The target, a Streptomyces RidA family protein (possibly one domain of it): MRVGPFLFTSGQGPLDPVTGEMPADFGAQVRQVLANVEAVVAAVGGDRTSITRCTCYLADPSHFPQFNAVYREFFADCTPLPARTTVVARPVREGVLVEMDAVAALG

The starting nanobody: QVQLQESGGGLVQAGGSLRLSCAASGSSFSRGRVGWYRQAPGKEREFVATILASGYTDYADSVKGRFTISRDNAKNTVYLQMNSLKPEDTAVYYCAVAIYSEARGFIPTVYWGQGTQVTVSS

Computed backbone of the complex, before any changes:
């Protein structure tokens, strides 16, 4: 959903958009979610530096250290980092360990 | 409408290298997400590598360090450089693109290539 200079993404799960398959490994799920968010932002001419906010949903709080490591690597060259909220929540699809939505500023 | 054509497959001895190409015609895929997938006889199709419009790449664990995906947007082509090939890499390799558009609510449209056979002899 695009409003003025802002893009609001839907929640992105860890599914490969080509096959609909999901990796079992948590780290791989995080990389897939981030790639899916980036793909939506790229479709309107943005990039990962356009992302200003991420809302992150983890099924298990014990995964946060690994989530944070992958997340920070993904945004390593971005200054400033997106504003972030991370909560524990069970995504509705079985096997999904992480989900994310984002806001990007395009202009 | 995007049409994809793979090339570069063939027979190679273990330890050898091949470079696969996936050329697109129709709409530009410079903003698309391109992936390589493979299917060995009697097995499910599996993810191999992906490259996003941003240049971000990711790989299946089984090929990481040996395979490199890259793109040339001027030629509308994506490449898979496969080094240190093993017999277990034997499969039909498919390229596919997921194209997102605002008009479709950012639901990706997926286009598949025809596949190219890679055979690695021991």
């Amino acid at each position: 959903m695009r409003v003025g200079p802002f893009l609001f993404t839907s929640g992105q799960g860890p599914l490969d958009p080509v096959t609909g398959e999901m990796p079992a490994d948590f780290g791989a799920q995080v990389r897939q979610v981030l790639a899916n968010v980036e793909a939506v932002v790229a479709a309107v001419g943005g990039d990962r530096t356009s992302i200003t906010r991420c809302t992150c949903y983890l099924a298990d709080p014990s995964h946060f250290p690994q989530f944070n490591a992958v997340y920070r690597e993904f945004f390593a060259d971005c200054t400033p980092l997106p504003a972030r909220t991370t909560v524990v929540a069970r995504p509705v699809r079985e096997g999904v360990l992480v989900e994310m939505d984002a806001v990007a500023a395009l202009g | 409408q995007v049409q994809l054509q793979e090339s570069g497959g063939g027979l190679v001895q273990a330890g050898g290298s091949l470079r696969l190409s996936c050329a697109a015609s129709g709409s530009s895929f410079s903003r698309g997400r391109v992936g390589w997938y493979r299917q060995a006889p009697g097995k499910e199709r599996e993810f191999v590598a992906t490259i996003l419009a941003s240049g971000y790449t990711d790989y299946a664990d089984s090929v990481k360090g040996r395979f490199t995906i890259s793109r040339d947007n001027a030629k509308n082509t994506v490449y898979l450089q496969m080094n240190s090939l093993k017999p277990e890499d034997t499969a039909v390799y498919y390229c596919a693109v997921a194209i997102y558009s605002e008009a479709r609510g950012f639901i990706p449209t997926v286009y598949w290539g025809q596949g190219t056979q890679v055979t690695v002899s021991s």

The site on the target combined a helical face, running from R31 to V44 with R48 and F74 nearby, a loop spanning D16 to E21, and the strand residues R2 and L7. Numbering is sequential along each chain and follows no antibody scheme. Every structure and every effect on binding described here was predicted by computation, not measured.

## Design 1: D58N and E102R

Binder D58, in CDR2, and E102, in CDR3, formed salt bridges with target R31 and R2, respectively. The predicted outcome of D58N with E102R was a loss of binding. N58 made no lasting contact, and R102 set a positive charge beside target R2. Giving up both charge pairs probably explained the loss. The starting nanobody remained the current lead.

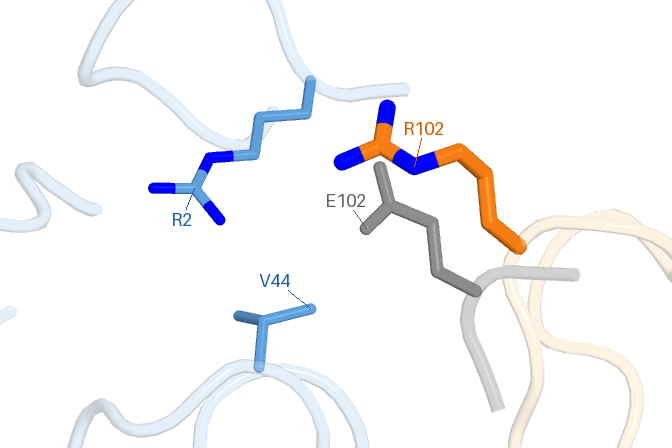
Binder substitution E102R near target R2 and V44, with the old side chain gray, the new one orange and target residues blue. Throughout, dashed lines are the polar contacts of just the one model drawn; a bond that most other predictions lack is treated as absent in the text.

## Design 2: S54N and F106L

Binder S54, in CDR2, hydrogen-bonded to target E38, while F106, in CDR3, lay against the hydrophobic patch of L7, V40, A43 and V44. With S54N and F106L, predicted recognition of the target continued essentially unaltered, and neither was kept. N54 preserved the hydrogen bond, and L106 covered the patch except for A43. Each apparently retained the chemistry its position needed.

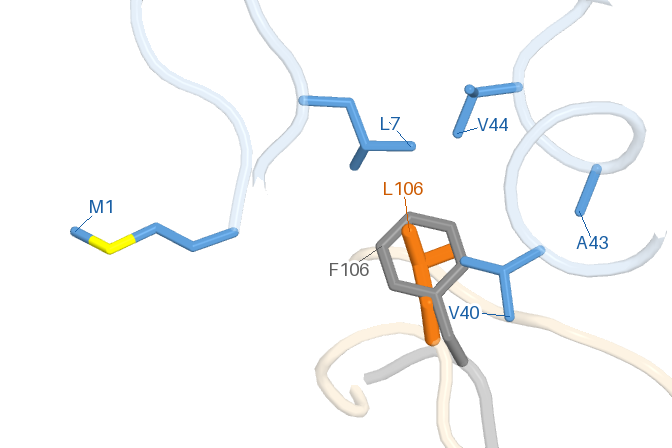
Binder F106L with target M1, L7, V40, A43 and V44.

## Design 3: Y100R and F106W

Binder Y100 rested on target A39 and V40, next to the patch under F106. Against Y100R with F106W, the current lead was predicted to be by far the better binder. The variant could not be placed reliably on the target. A charge on a nonpolar surface, an oversized ring, or both may have disrupted the fit of CDR3.

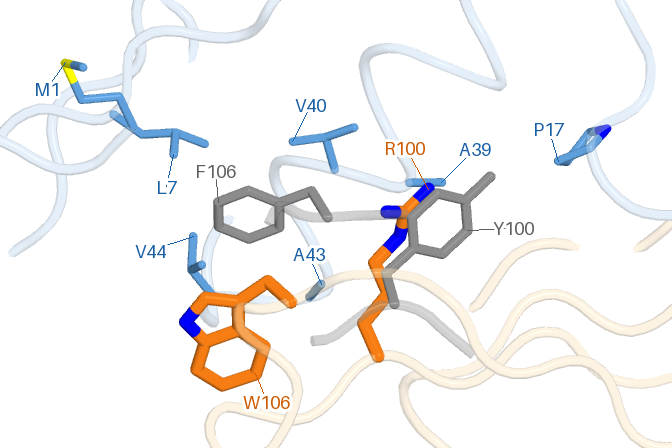
Binder F106W and Y100R with target M1, L7, P17, A39, V40, A43 and V44.

## Design 4: R31H and R33K

In CDR1, binder R31 hydrogen-bonded to the backbone of target A42, and R33 touched P17 and hydrogen-bonded to Q32 and N36. For R31H with R33K, binding was expected to hold, and the lead stayed. H31 leaned on target A42. K33 kept P17 and Q32 but exchanged the N36 bond for a salt bridge with D16, plausibly an even trade.

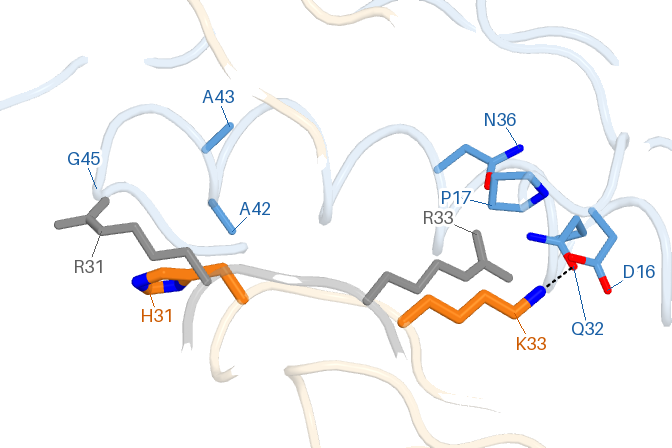
Binder R33K and R31H with target D16, P17, Q32, N36, A42, A43 and G45.

## Design 5: R33K and Y100I

Binder R33 reached target P17, Q32 and N36, and Y100 covered A39 and V40. In the prediction, R33K with Y100I seemed to hurt binding, so the pair was dropped. K33 made the same contacts as in design 4, which cast suspicion on I100. This shorter, branched side chain touched target A39 and A43 but missed V40.

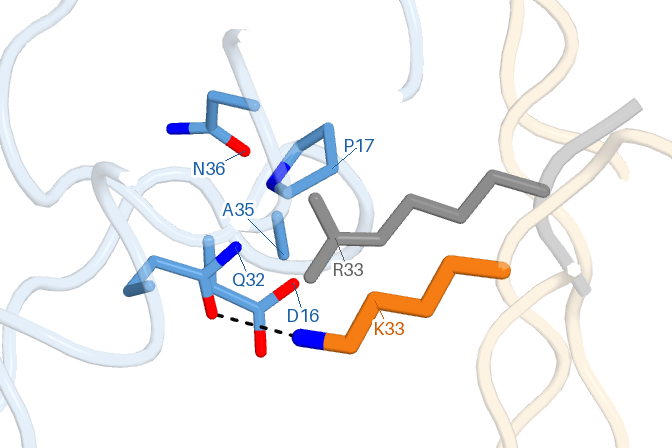
Binder R33K with target D16, P17, Q32, A35 and N36.

## Design 6: D58E and Y100L

Binder D58 both nestled against target R31 and paired with its charge, while Y100 lay over A39 and V40. The computed outcome of D58E with Y100L was weaker binding, and neither was retained. E58 kept the salt bridge without the close packing, and L100 reached only target A39. As in design 5, an aliphatic residue seemed a poor stand-in for the tyrosine, though E58 may have contributed.

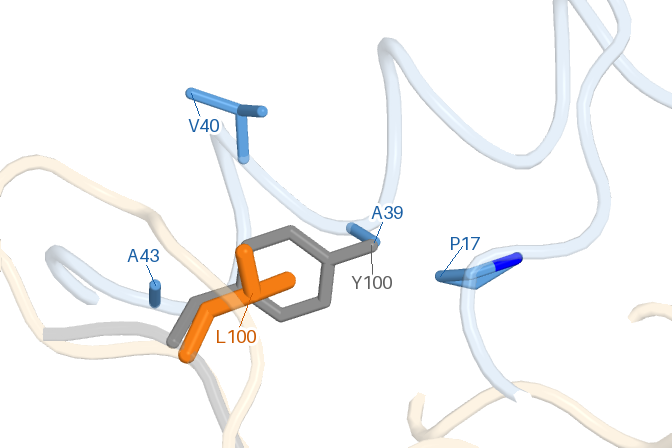
Binder Y100L with target P17, A39, V40 and A43.

## Design 7: R33L and A98L

Binder R33 and A98, the latter in CDR3, both touched target P17, and R33 also bonded to Q32 and N36. With R33L and A98L, predicted recognition deteriorated sharply, and the lead stood. No dependable complex emerged. Leucine could not supply the arginine's hydrogen bonds, and at position 98 it may have crowded the target loop.

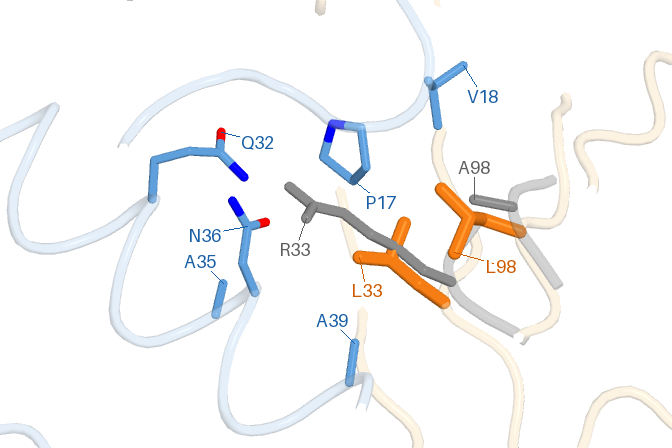
Binder R33L and A98L with target P17, V18, Q32, A35, N36 and A39.

## Design 8: L52Q and Y56S

In CDR2, binder L52 sat against target A35 and E38, while Y56 only grazed R31, A35, E38, R48 and F74. The design carrying L52Q and Y56S roughly matched the current lead in predicted binding and did not replace it. Q52 merely brushed the helix, but S56 hydrogen-bonded to target R48, perhaps offsetting the lost packing.

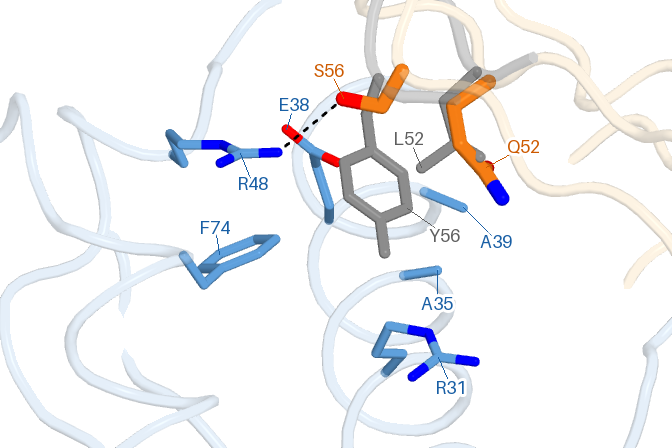
Binder L52Q and Y56S with target R31, A35, E38, A39, R48 and F74.

## Design 9: Y56W and V110S

Binder Y56 skimmed the surface around target R31 and R48, and V110, in CDR3, touched V18. For Y56W with V110S, binding was expected to rise, and this design became the current lead. W56 packed against both target arginines, while S110 stayed on V18. In the binder framework, R45 gained a salt bridge with target E21, and E44 no longer sat near that like charge. The broad indole probably suited the long arginine side chains, although neither substitution was tested alone.

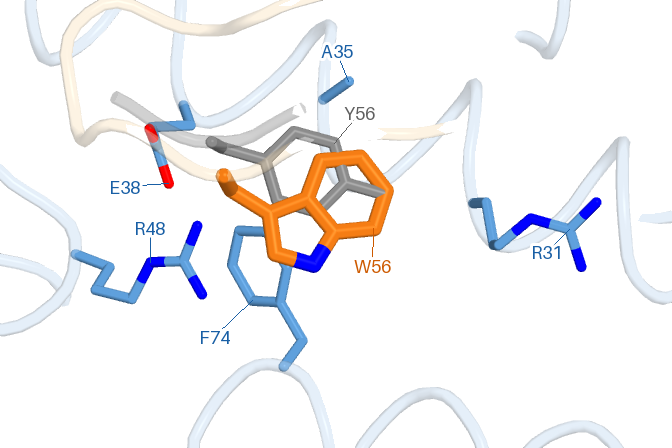
Binder Y56W with target R31, A35, E38, R48 and F74.

## Design 10: R31Y and F106G

In the new lead, binder R31 made only glancing contact with target A42 through G45, whereas F106 covered L7, V40, A43 and V44. R31Y with F106G seemed to hurt predicted binding severely and was discarded. No trustworthy binding position was found. Glycine left no side chain to cover the hydrophobic patch, the likelier cause, though Y31 could not be cleared.

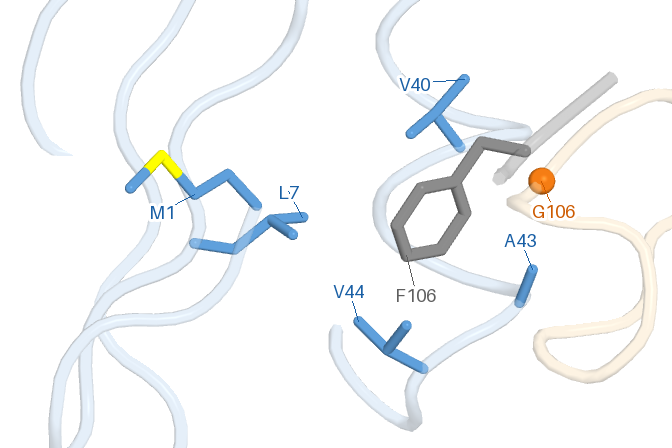
Binder F106G with target M1, L7, V40, A43 and V44.

## Design 11: W56Y and D58N

Binder W56 lay against target R31 and R48, and D58 paired with that same R31. The predicted outcome of W56Y with D58N was a loss of binding, so the lead was unchanged. Y56 touched target R48 and F74, while N58 scarcely reached R31. Both holds on that arginine had loosened, a plausible reason for the decline.

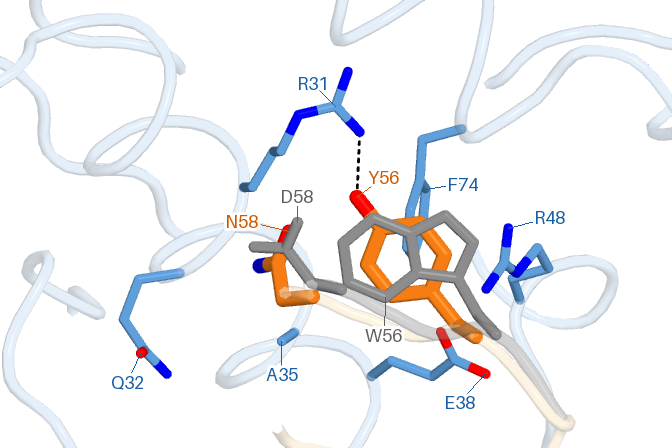
Binder W56Y and D58N with target R31, Q32, A35, E38, R48 and F74.

## Design 12: L52N and Y100W

Binder L52 and Y100 lay along the same target helix, the first on A35 and E38, the second on A39 and V40. With L52N and Y100W, modelled recognition deteriorated greatly, and both were set aside. The binder's placement was too uncertain to yield contacts. Since polar Q52 had been tolerated in design 8, the bulk of W100 was a suspect, although the shorter N52 might also have mattered.

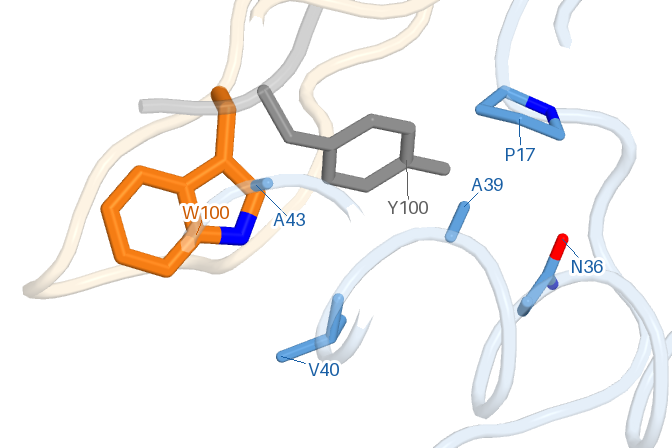
Binder Y100W with target P17, N36, A39, V40 and A43.

## Design 13: L52P and Y100R

The same binder residues, L52 on target A35 and E38 and Y100 on A39 and V40, became proline and arginine. The current lead remained much the better predicted binder. As in design 3, which shared R100, no convincing complex formed in the model. That recurrence suggested a positive charge was unwelcome here, though proline could also have distorted CDR2.

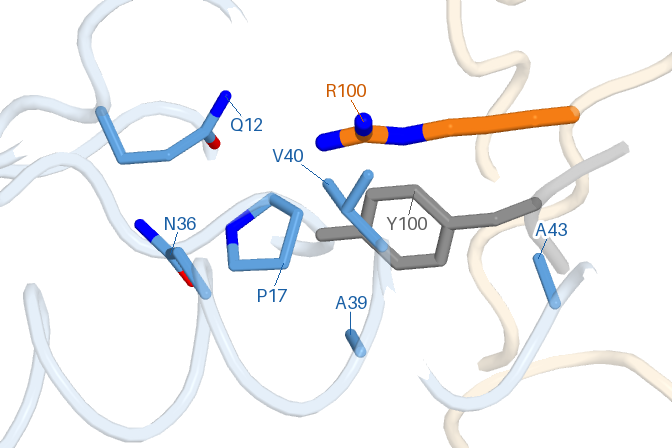
Binder Y100R with target Q12, P17, N36, A39, V40 and A43.

## Design 14: S28G and R33Y

Binder S28, in CDR1, had no stable target contact, while R33 touched P17 and hydrogen-bonded to Q32. For S28G with R33Y, binding was expected to rise substantially, and this design became the current lead. Y33 kept both contacts and added target V18. Binder A98 also gained V18, and Y100 gained P17. Tyrosine probably fitted by offering a ring to the nonpolar loop residues and a hydroxyl to Q32. G28 still made no contact, but an indirect effect was possible.

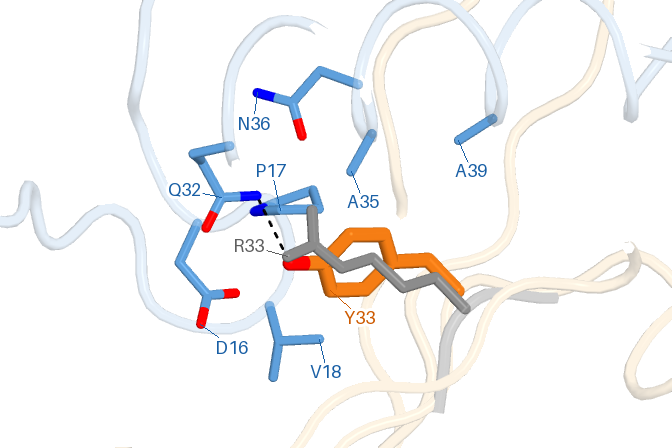
Binder R33Y with target D16, P17, V18, Q32, A35, N36 and A39.

## Design 15: G32A and S101I

Neither binder G32, in CDR1, nor S101, in CDR3, touched the target consistently. G32A with S101I seemed to hurt predicted binding badly, and the lead stayed. The new side chains made no steady contacts either, yet binder Y100 lost target P17 and A39, and F106 lost L7. The effect was presumably indirect, perhaps because glycine allowed a backbone shape or tight fit that alanine did not.

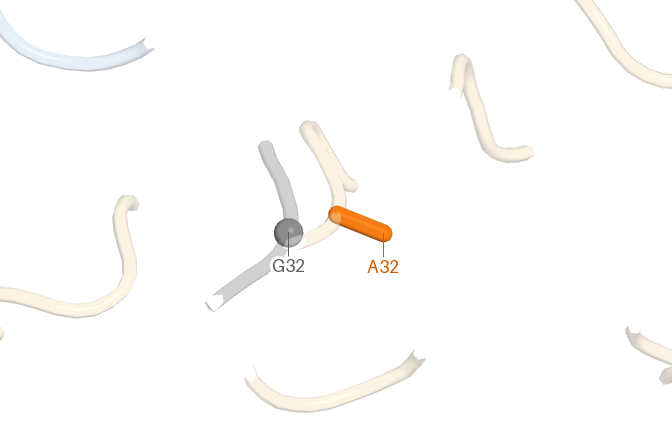
Binder G32A, with no target residue near enough to be drawn.

## Design 16: Y33L and W56F

Binder Y33 touched target P17 and V18 and bonded to Q32, while W56 now spanned R31, A35, R48 and F74. The computed outcome of Y33L with W56F was a large loss of binding, and both were rejected. L33 retained only target P17, and F56 just grazed E38 and R48. Shrinking both residues and losing the Q32 bond probably loosened two parts of the interface at once.

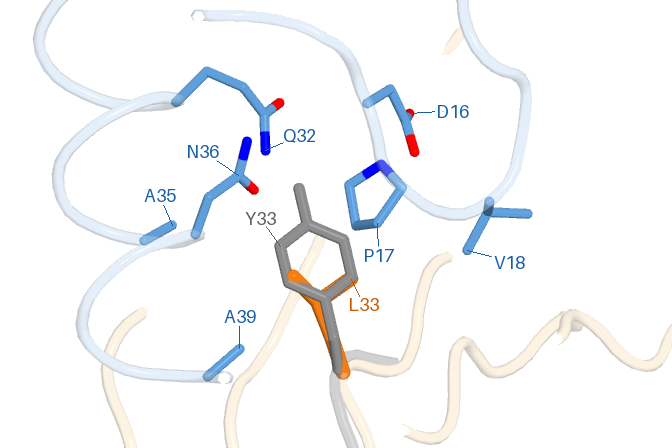
Binder Y33L with target D16, P17, V18, Q32, A35, N36 and A39.

## Design 17: Y33G and L52A

Binder Y33 linked target P17 and V18 with Q32, and L52 covered A35 and E38. With Y33G and L52A, predicted recognition deteriorated steeply, leaving the lead in place. No reliable arrangement of the two proteins was obtained. Stripping back both side chains probably left a gap in the middle of the interface.

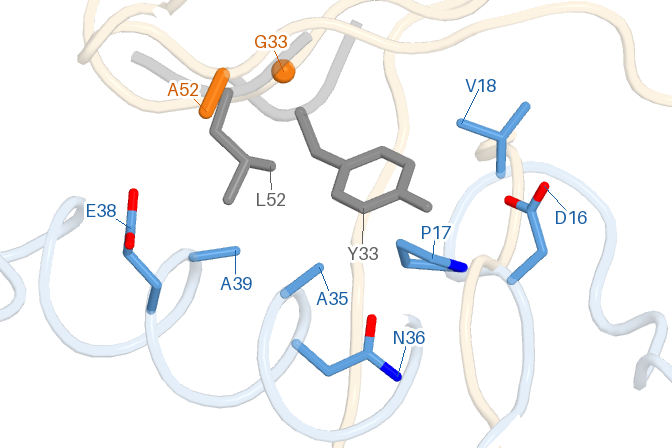
Binder Y33G and L52A, laid onto the earlier design's pose, with target D16, P17, V18, A35, N36, E38 and A39.

## Design 18: S101I and S110V

Binder S101 had no lasting contact, while S110 touched target V18 and now hydrogen-bonded to its backbone. The design with S101I and S110V about matched the current lead in predicted binding and was not adopted. V110 kept the packing without the bond, and I101 stayed clear of the target. In hindsight, this pointed toward G32A as the problem in design 15 and Y56W as the main benefit in design 9.

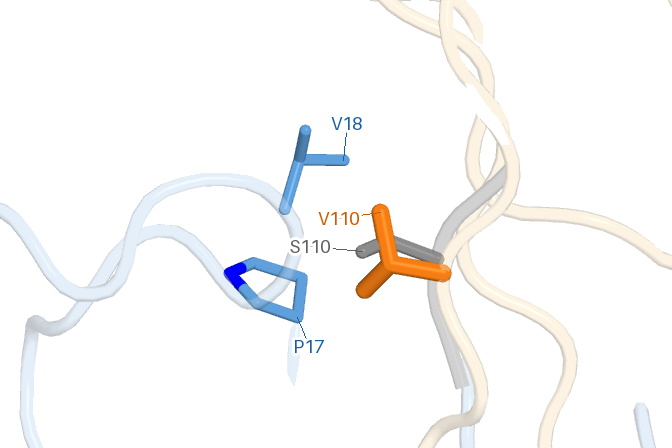
Binder S110V with target P17 and V18.

## Design 19: Y100F and F106W

Binder Y100 covered target P17, A39 and V40, and F106 covered L7, V40, A43 and V44. For Y100F with F106W, binding was expected to fall, and neither was kept. F100 shifted to target V40 and A43, while W106 moved onto P17, A39 and V40 and hydrogen-bonded to Q12. Binder E102 also lost its packing against target R2. CDR3 had apparently rearranged, leaving target L7 and V44 without their aromatic partner.

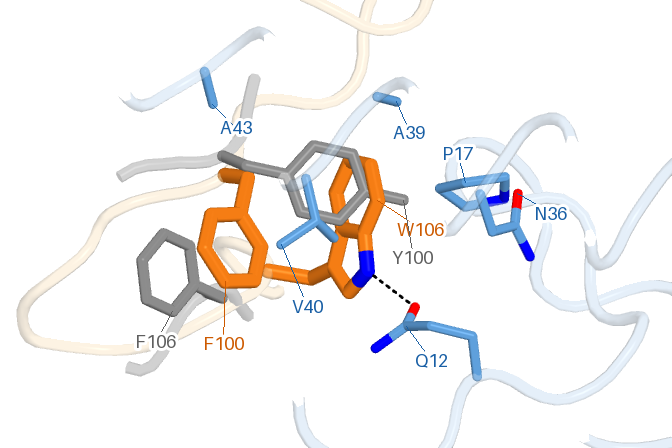
Binder F106W and Y100F, with the old binder laid onto the new pose, near target Q12, P17, N36, A39, V40 and A43.

## What the predictions favored

Design 14 was the best overall. It carried S28G, R33Y, Y56W and V110S, had a confidently modelled interface, and was predicted to bind far better than the starting nanobody.

Its sequence: QVQLQESGGGLVQAGGSLRLSCAASGSGFSRGYVGWYRQAPGKEREFVATILASGWTDYADSVKGRFTISRDNAKNTVYLQMNSLKPEDTAVYYCAVAIYSEARGFIPTSYWGQGTQVTVSS

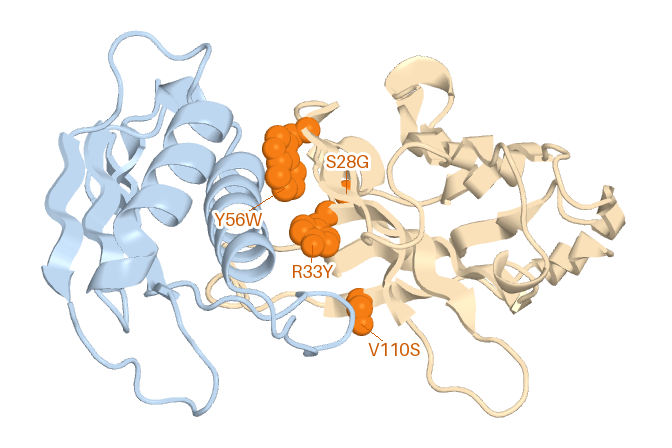
The whole final complex, with the target pale blue, the binder pale orange and side chains that differ from the start as orange spheres.

Because substitutions came in pairs, preferences at single positions remained inferences. The predictions favored aromatic coverage at four binder positions: Y33 on target P17 and V18 with a hydrogen bond to Q32, W56 across R31 and R48, Y100 over P17, A39 and V40, and F106 on the L7, V40, A43 and V44 patch, where leucine also seemed acceptable. Framework Y37, R45 and W112 supported the hold on the target loop.

They also favored acidic residues at binder 58 and 102, facing target R31 and R2, and keeping G32, the small A98 and the L52 that lay against the helix. Positions 54, 101 and 110 appeared more forgiving. The changes to avoid were removing those acidic charges, replacing Y100 with any residue tried, putting leucine or glycine at 33, and putting glycine or tryptophan at 106.